The target is a bacterial protein containing a polymerase beta nucleotidyltransferase domain. Its binding site spans strands, loops and helices, and mixes many acidic side chains with leucines, tyrosines and histidines.

Target sequence: MFGLSEQTLAAIHACLQQHPEIVWAKIYGSRAKGNYERGSDIDLAFSSPTDISATLLAALDELPTPYLFDVTHYESLKHEELKEHIDRVGVVFYQRDDGASR

The binder is a 77-residue minibinder that meets this site with two helices.

Starting sequence: SRRAYLRARIRFLERLKRQAKSNSWEYSDLAREARAEGDSPEHRLQAAIYEDRSEENARLQDDFENMIRALRRELRQ

The predicted pose of the binder on its target:
């Protein structure tokens, strides 16, 4: 899925679960569209009340994967084209399981 | 140390990469705005200039990505 192994997907998911502020996360860009190249970044967008992008990126970069991550806080987005891109092609990868609405 | 130097360079390049990505999408927004203002040859030229700037920044983003990847390979040695 997304050109990523189940082990990689599980590691990313577990990392996201350690941050209770995160309401949801989407994979977008080339990996969501299926036109990725080997070594392409994993583009993640996440929703949360606060912008924890730097903390989340640091945690993801410590995972034992060969991939680079690009992390975007959805509520802080100012570029309409990027927001629409994420809305159109983004695939929900993680959703907080405490019943919170998106 | 060499490792500290590499990590600092990676952090700097990550900032440049994020800026190039942001610039690329900002120019995409400007191209869209130019098209929305009208359909004249002048409006099309304006949009094309913004699209060229957007693509230039996307190439910079890719270049920074490749540099970061190379430094991370070195860090793992």
């Amino acid at each position: 899925m997304f050109g990523l192994s189940e082990q990689t997907l599980a590691a990313i998911h577990a990392c996201l679960q350690q941050h209770p502020e995160i309401v949801w996360a989407k994979i977008y860009g080339s990996r969501a569209k299926g036109n990725y190249e080997r070594g392409s970044d994993i583009d993640l967008a996440f929703s949360s009340p606060t912008d924890i992008s730097a903390t989340l990126l640091a945690a993801l970069d410590e995972l034992p994967t060969p991939y680079l991550f690009d992390v975007t806080h959805y509520e802080s987005l100012k570029h309409e084209e990027l927001k629409e891109h994420i809305d159109r092609v983004g695939v929900v990868f993680y959703q907080r399981d405490d019943g919170a609405s998106r | 140390s060499r490792r500290a130097y590499l990590r600092a360079r990676i952090r700097f390049l990550e900032r440049l990469k994020r800026q190039a990505k942001s610039n690329s999408w900002e120019y995409s927004d400007l191209a869209r705005e130019a098209r929305a203002e009208g359909d004249s040859p002048e409006h099309r030229l304006q949009a094309a200039i913004y699209e060229d700037r957007s693509e230039e920044n996307a190439r910079l983003q890719d270049d920074f990505e490749n540099m970061i990847r190379a430094l991370r390979r070195e860090l793992r040695q």

All structures and binding outcomes described here are computed, and none has been measured. Each trial makes one binder substitution in the parent sequence, meaning the best design up to that point, and is judged against that parent.

Trial 1 makes K21N in helix 1, where the lysine hydrogen bonds to target Y28 and forms a salt bridge with target D70. The variant ranks lower. It cannot be placed reliably on the target, plausibly because a short, neutral amide lacks the reach and charge to pair with that aspartate.

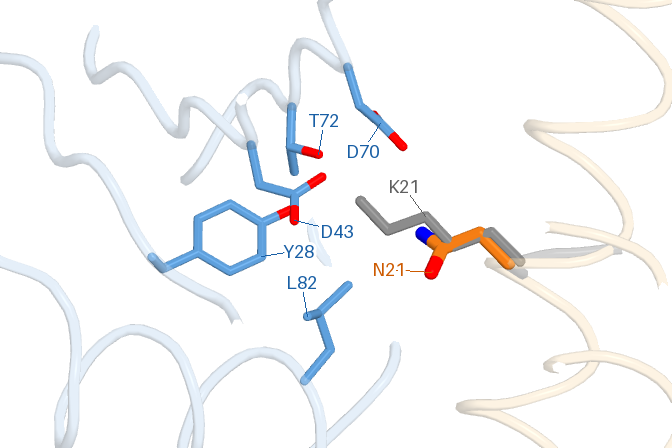
K21N near target Y28, D43 and D70, with the old side chain gray, the new one orange and target residues blue. In every panel, a dashed line is a polar contact in that particular model; the description keeps to bonds found in a majority of the models.

Trial 2 makes R72A in helix 2, replacing an arginine that rests against target L68. The substitution is predicted to destabilize the complex. No dependable binding geometry emerges, but alanine is presumably too small to cover the leucine as the arginine's long stem does.

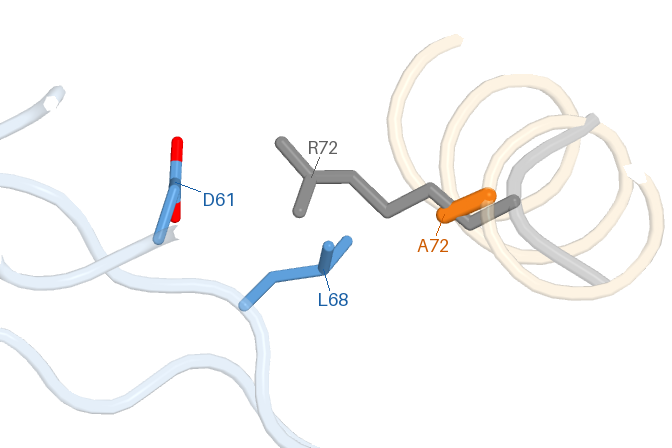
R72A beside target D61 and L68.

Trial 3 tests D29P in helix 1. The aspartate lies against target H79, E80 and E81 and hydrogen bonds to the backbone of both glutamates, despite the like charge of E81. Proline is predicted to be damaging. The binder's placement becomes uncertain, perhaps because proline cannot make those bonds and also tends to distort helices.

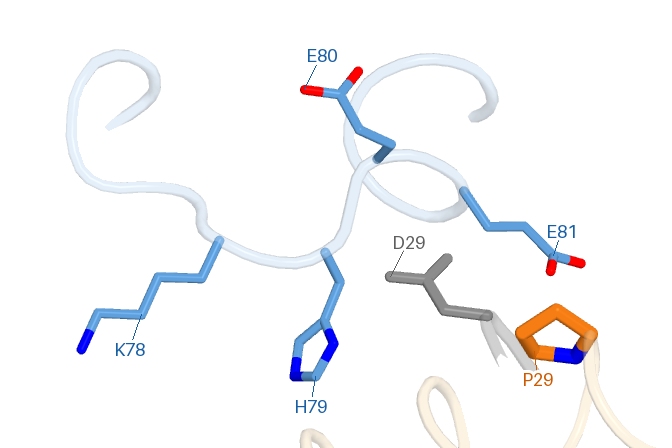
D29P beside target H79, E80 and E81.

Trial 4 introduces R69W in helix 2, where the arginine touches target G39 and hydrogen bonds to its backbone. The variant ranks higher and becomes the parent sequence. Tryptophan contacts target loop residues R38, G39, P66 and Y67, suggesting that its broad ring covers this surface better. Elsewhere, binder S22 loses a hydrogen bond to target H79.

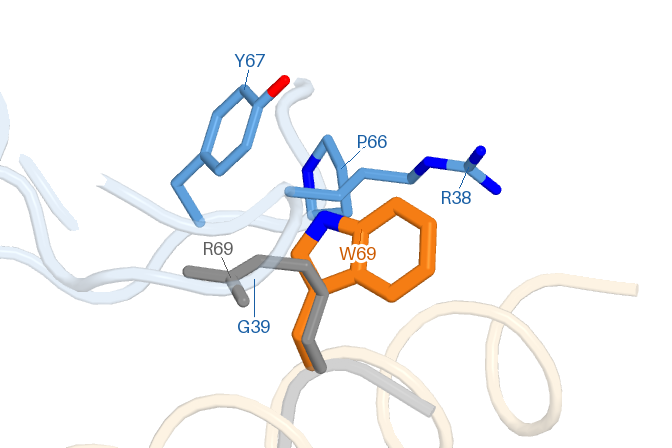
R69W among target R38, G39, P66 and Y67.

Trial 5 makes E65R in helix 2. The glutamate touches target S40 and D41, hydrogen bonds to the D41 backbone, and sits near the negative charges of target D41 and D43. The substitution is predicted to stabilize the complex greatly and is carried forward. Arginine forms a salt bridge with target E37 and lies along G39 and S40, so the gain probably comes from exchanging repulsion for attraction.

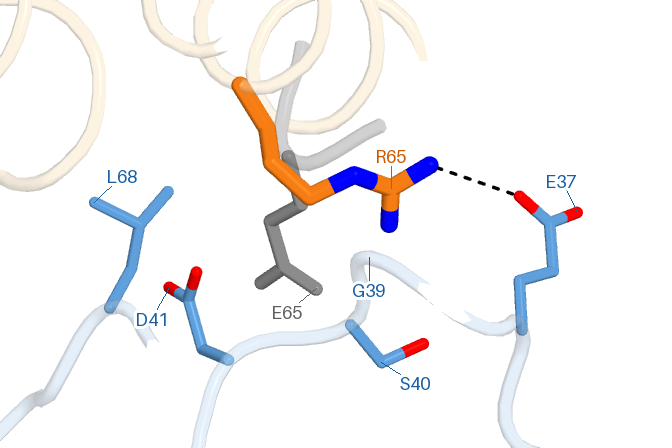
E65R with target E37, G39, S40 and D41.

Trial 6 tests D29H, replacing the aspartate that bonds to the backbone of target E80 and E81. The variant ranks far lower. Histidine touches and hydrogen bonds to target E81, but the backbone bonds disappear. Its ring likely fits poorly where a compact carboxylate can approach the main chain.

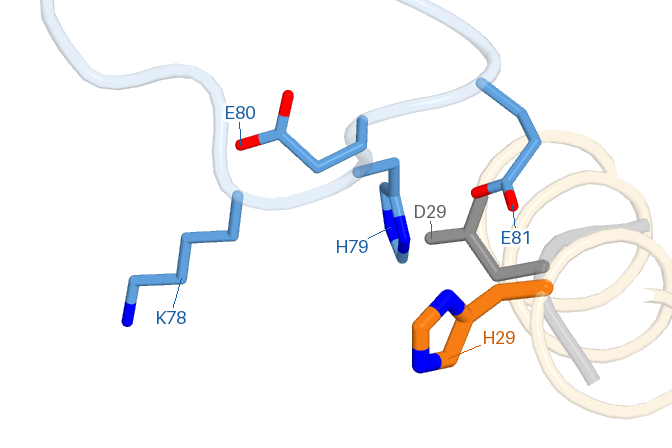
D29H near target H79, E80 and E81.

Trial 7 makes R18V in helix 1, at an arginine that only grazes target L57 and D70. The substitution is predicted to be strongly damaging. Valine makes no consistent target contact, and binder R65 loses its salt bridge to target E37. The sparse local contacts explain little, although removing a positive charge near an acidic surface may contribute.

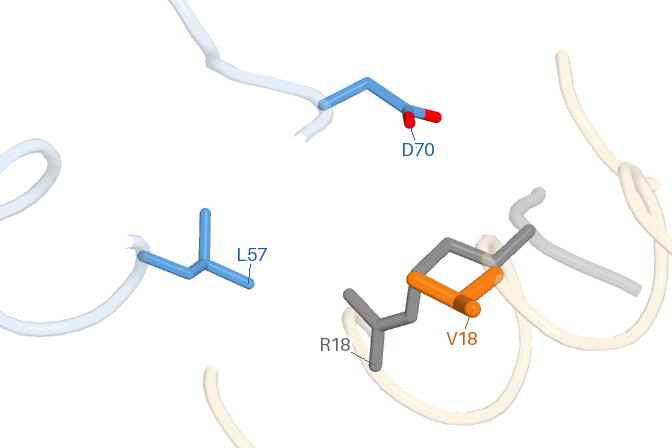
R18V near target L57 and D70.

Trial 8 tests R18E at the same lightly contacting arginine. This variant ranks far below the parent sequence. Glutamate sits close to target D70, where repulsion is a likely cost. The salt bridges from binder K21 to target D43 and from binder R65 to target E37 are also lost.

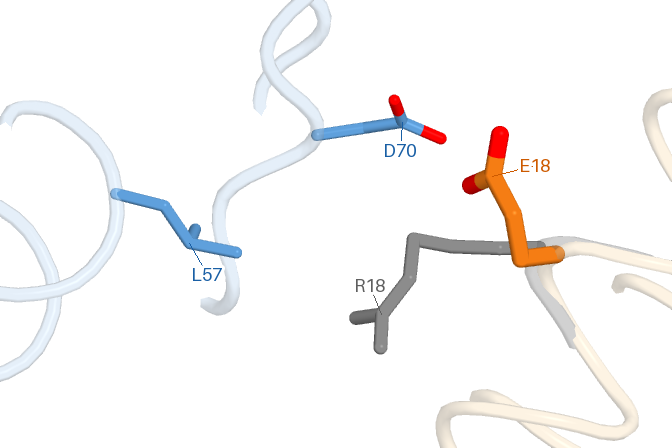
R18E with target L57 and D70.

Trial 9 makes D29N, swapping the carboxylate at the backbone of target E80 and E81 for a similarly sized amide. The substitution is predicted to destabilize the complex severely. The bound arrangement is unresolved, but size alone appears insufficient, and the site may need two oxygens able to accept hydrogen bonds.

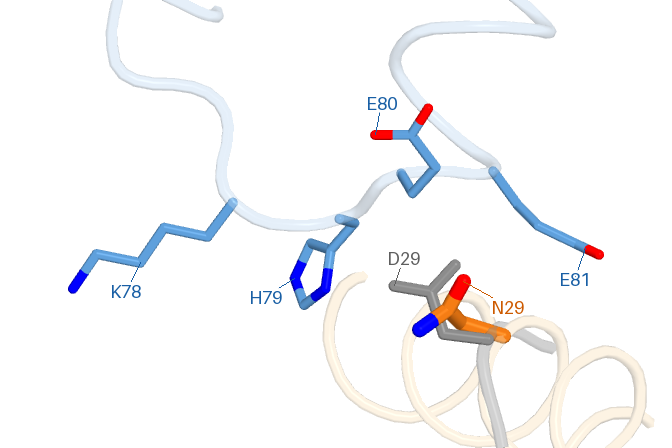
D29N alongside target H79, E80 and E81.

Trial 10 introduces W69F. In the current parent sequence, the tryptophan contacts target G39, P66, Y67 and L68 and hydrogen bonds to the G39 backbone. The variant ranks lower. Phenylalanine reaches only target G39 and L68, so its smaller ring and lack of a hydrogen bond donor probably account for the decline.

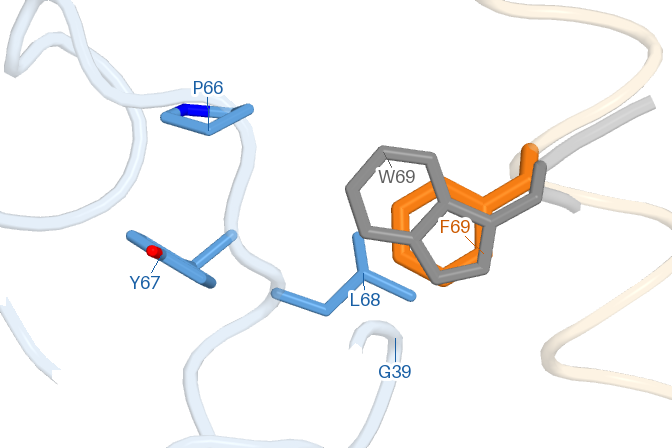
W69F among target G39, P66, Y67 and L68.

Trial 11 makes W69K, replacing the same loop-covering ring with a flexible, charged chain. The substitution is predicted to be highly damaging. Lysine keeps the backbone bond to target G39 and the contact with L68, but no longer lies against G39, P66 or Y67. Given the milder effect of phenylalanine, aromatic surface seems to matter more here than the hydrogen bond.

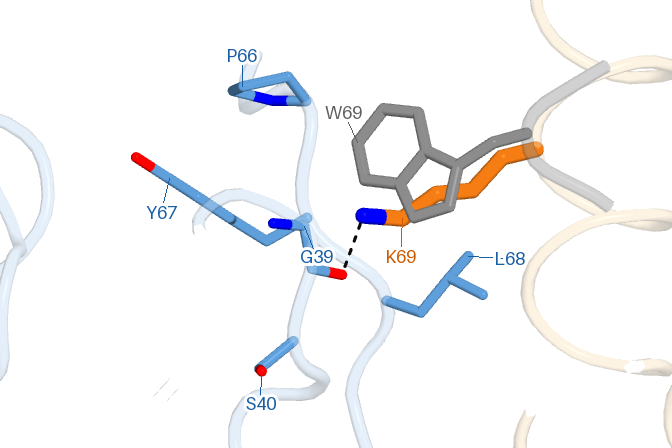
W69K with target G39, P66, Y67 and L68.

Trial 12 tests S22M in helix 1, where the serine hydrogen bonds to target H79. The substitution is predicted to be advantageous and joins the parent sequence. Methionine nestles against target H79 and L82, while binder R18 gains a salt bridge to target D70 and hydrogen bonds to target T72 and the V71 backbone. Both the nonpolar contact and the newly engaged arginine may outweigh the lost serine bonds.

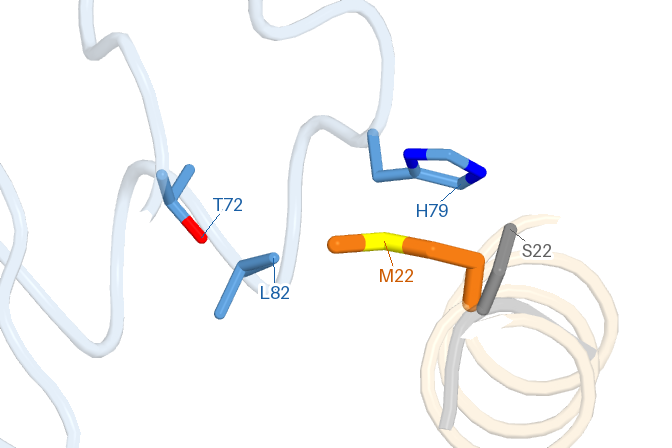
S22M beside target T72, H79 and L82.

Trial 13 makes W25N in helix 1, at a tryptophan lying against target H79, E81, L82 and H85. The variant ranks far lower. It has no well-defined position on the target, probably because a small polar side chain cannot fill the space between these residues.

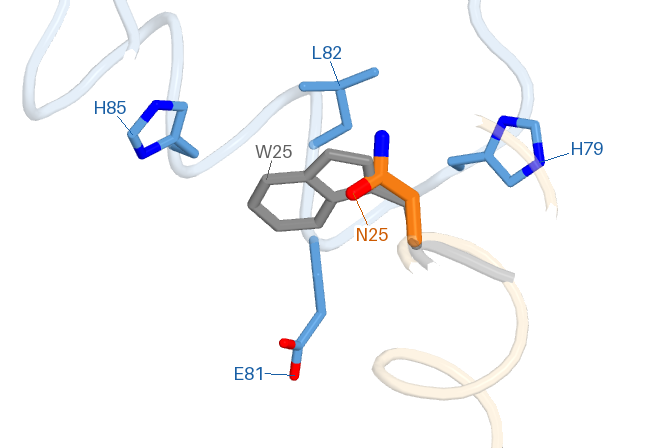
W25N among target H79, E81, L82 and H85.

Trial 14 introduces K21L. The lysine now forms salt bridges with target D43 and D70, and both touches and hydrogen bonds to target Y28. Leucine is predicted to destabilize the complex greatly. As with asparagine, the binding geometry is uncertain, which suggests that nonpolar bulk is no substitute for a long, positively charged side chain.

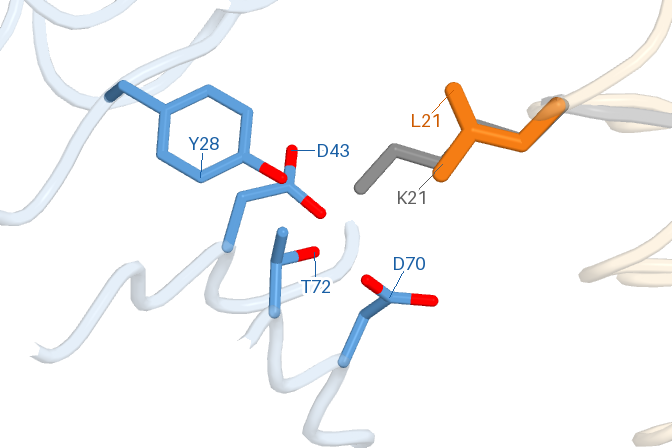
K21L near target Y28, D43 and D70.

Trial 15 makes R18Q, at an arginine now engaged with target D70, V71 and T72. The substitution is predicted to be severely damaging. Glutamine only brushes these residues, and binder R65 loses its salt bridge to target E37. Valine, glutamate and glutamine all remove the positive charge, making this a plausible shared cause.

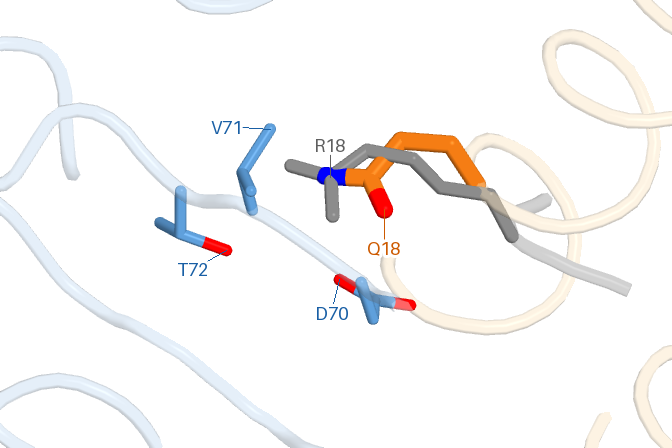
R18Q beside target D70, V71 and T72.

Trial 16 tests E26M in helix 1, where the glutamate makes only marginal contact with target H79. The variant ranks far lower. Methionine is equally peripheral, so local contacts do not explain the result. The effect may be indirect, since binder D29 loses contact with target H79 and binder R65 no longer pairs with target E37.

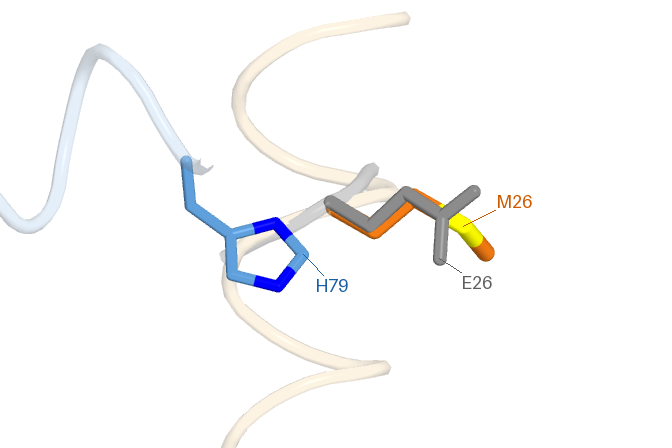
E26M near target H79.

The best design in the series is the trial 12 variant, which carries S22M, E65R and R69W. It ranks far higher than the starting sequence, and its interface is predicted with confidence.

Final sequence: SRRAYLRARIRFLERLKRQAKMNSWEYSDLAREARAEGDSPEHRLQAAIYEDRSEENARLQDDFRNMIWALRRELRQ

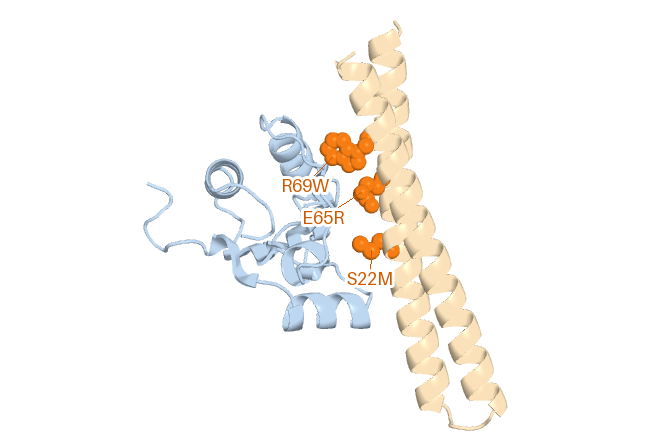
The whole final complex, with the target pale blue, the binder pale orange and binder side chains M22, R65 and W69 as orange spheres.

Overall, the predictions favor long, positively charged side chains facing the target's acidic residues: binder R18 at target D70, binder K21 at target D43 and D70, and binder R65 at target E37. Binder K17 and R32 also form salt bridges, although neither is varied here. Large aromatic or nonpolar groups are favored at two patches, with binder M22 and W25 against target H79 and L82, and binder W69 across target G39, Y67 and L68. Binder R72 and the untested I68 also cover that leucine. Binder position 29 is best served by an aspartate that bonds to the backbone of target E80 and E81.

The predictions argue against acidic residues at binder positions 18 and 65, neutral ones at 18 and 21, and smaller side chains at 25, 69 and 72. They also discourage removing the binder's negative charges indiscriminately, because D29 and E26 both outrank their tested replacements even on this acidic target.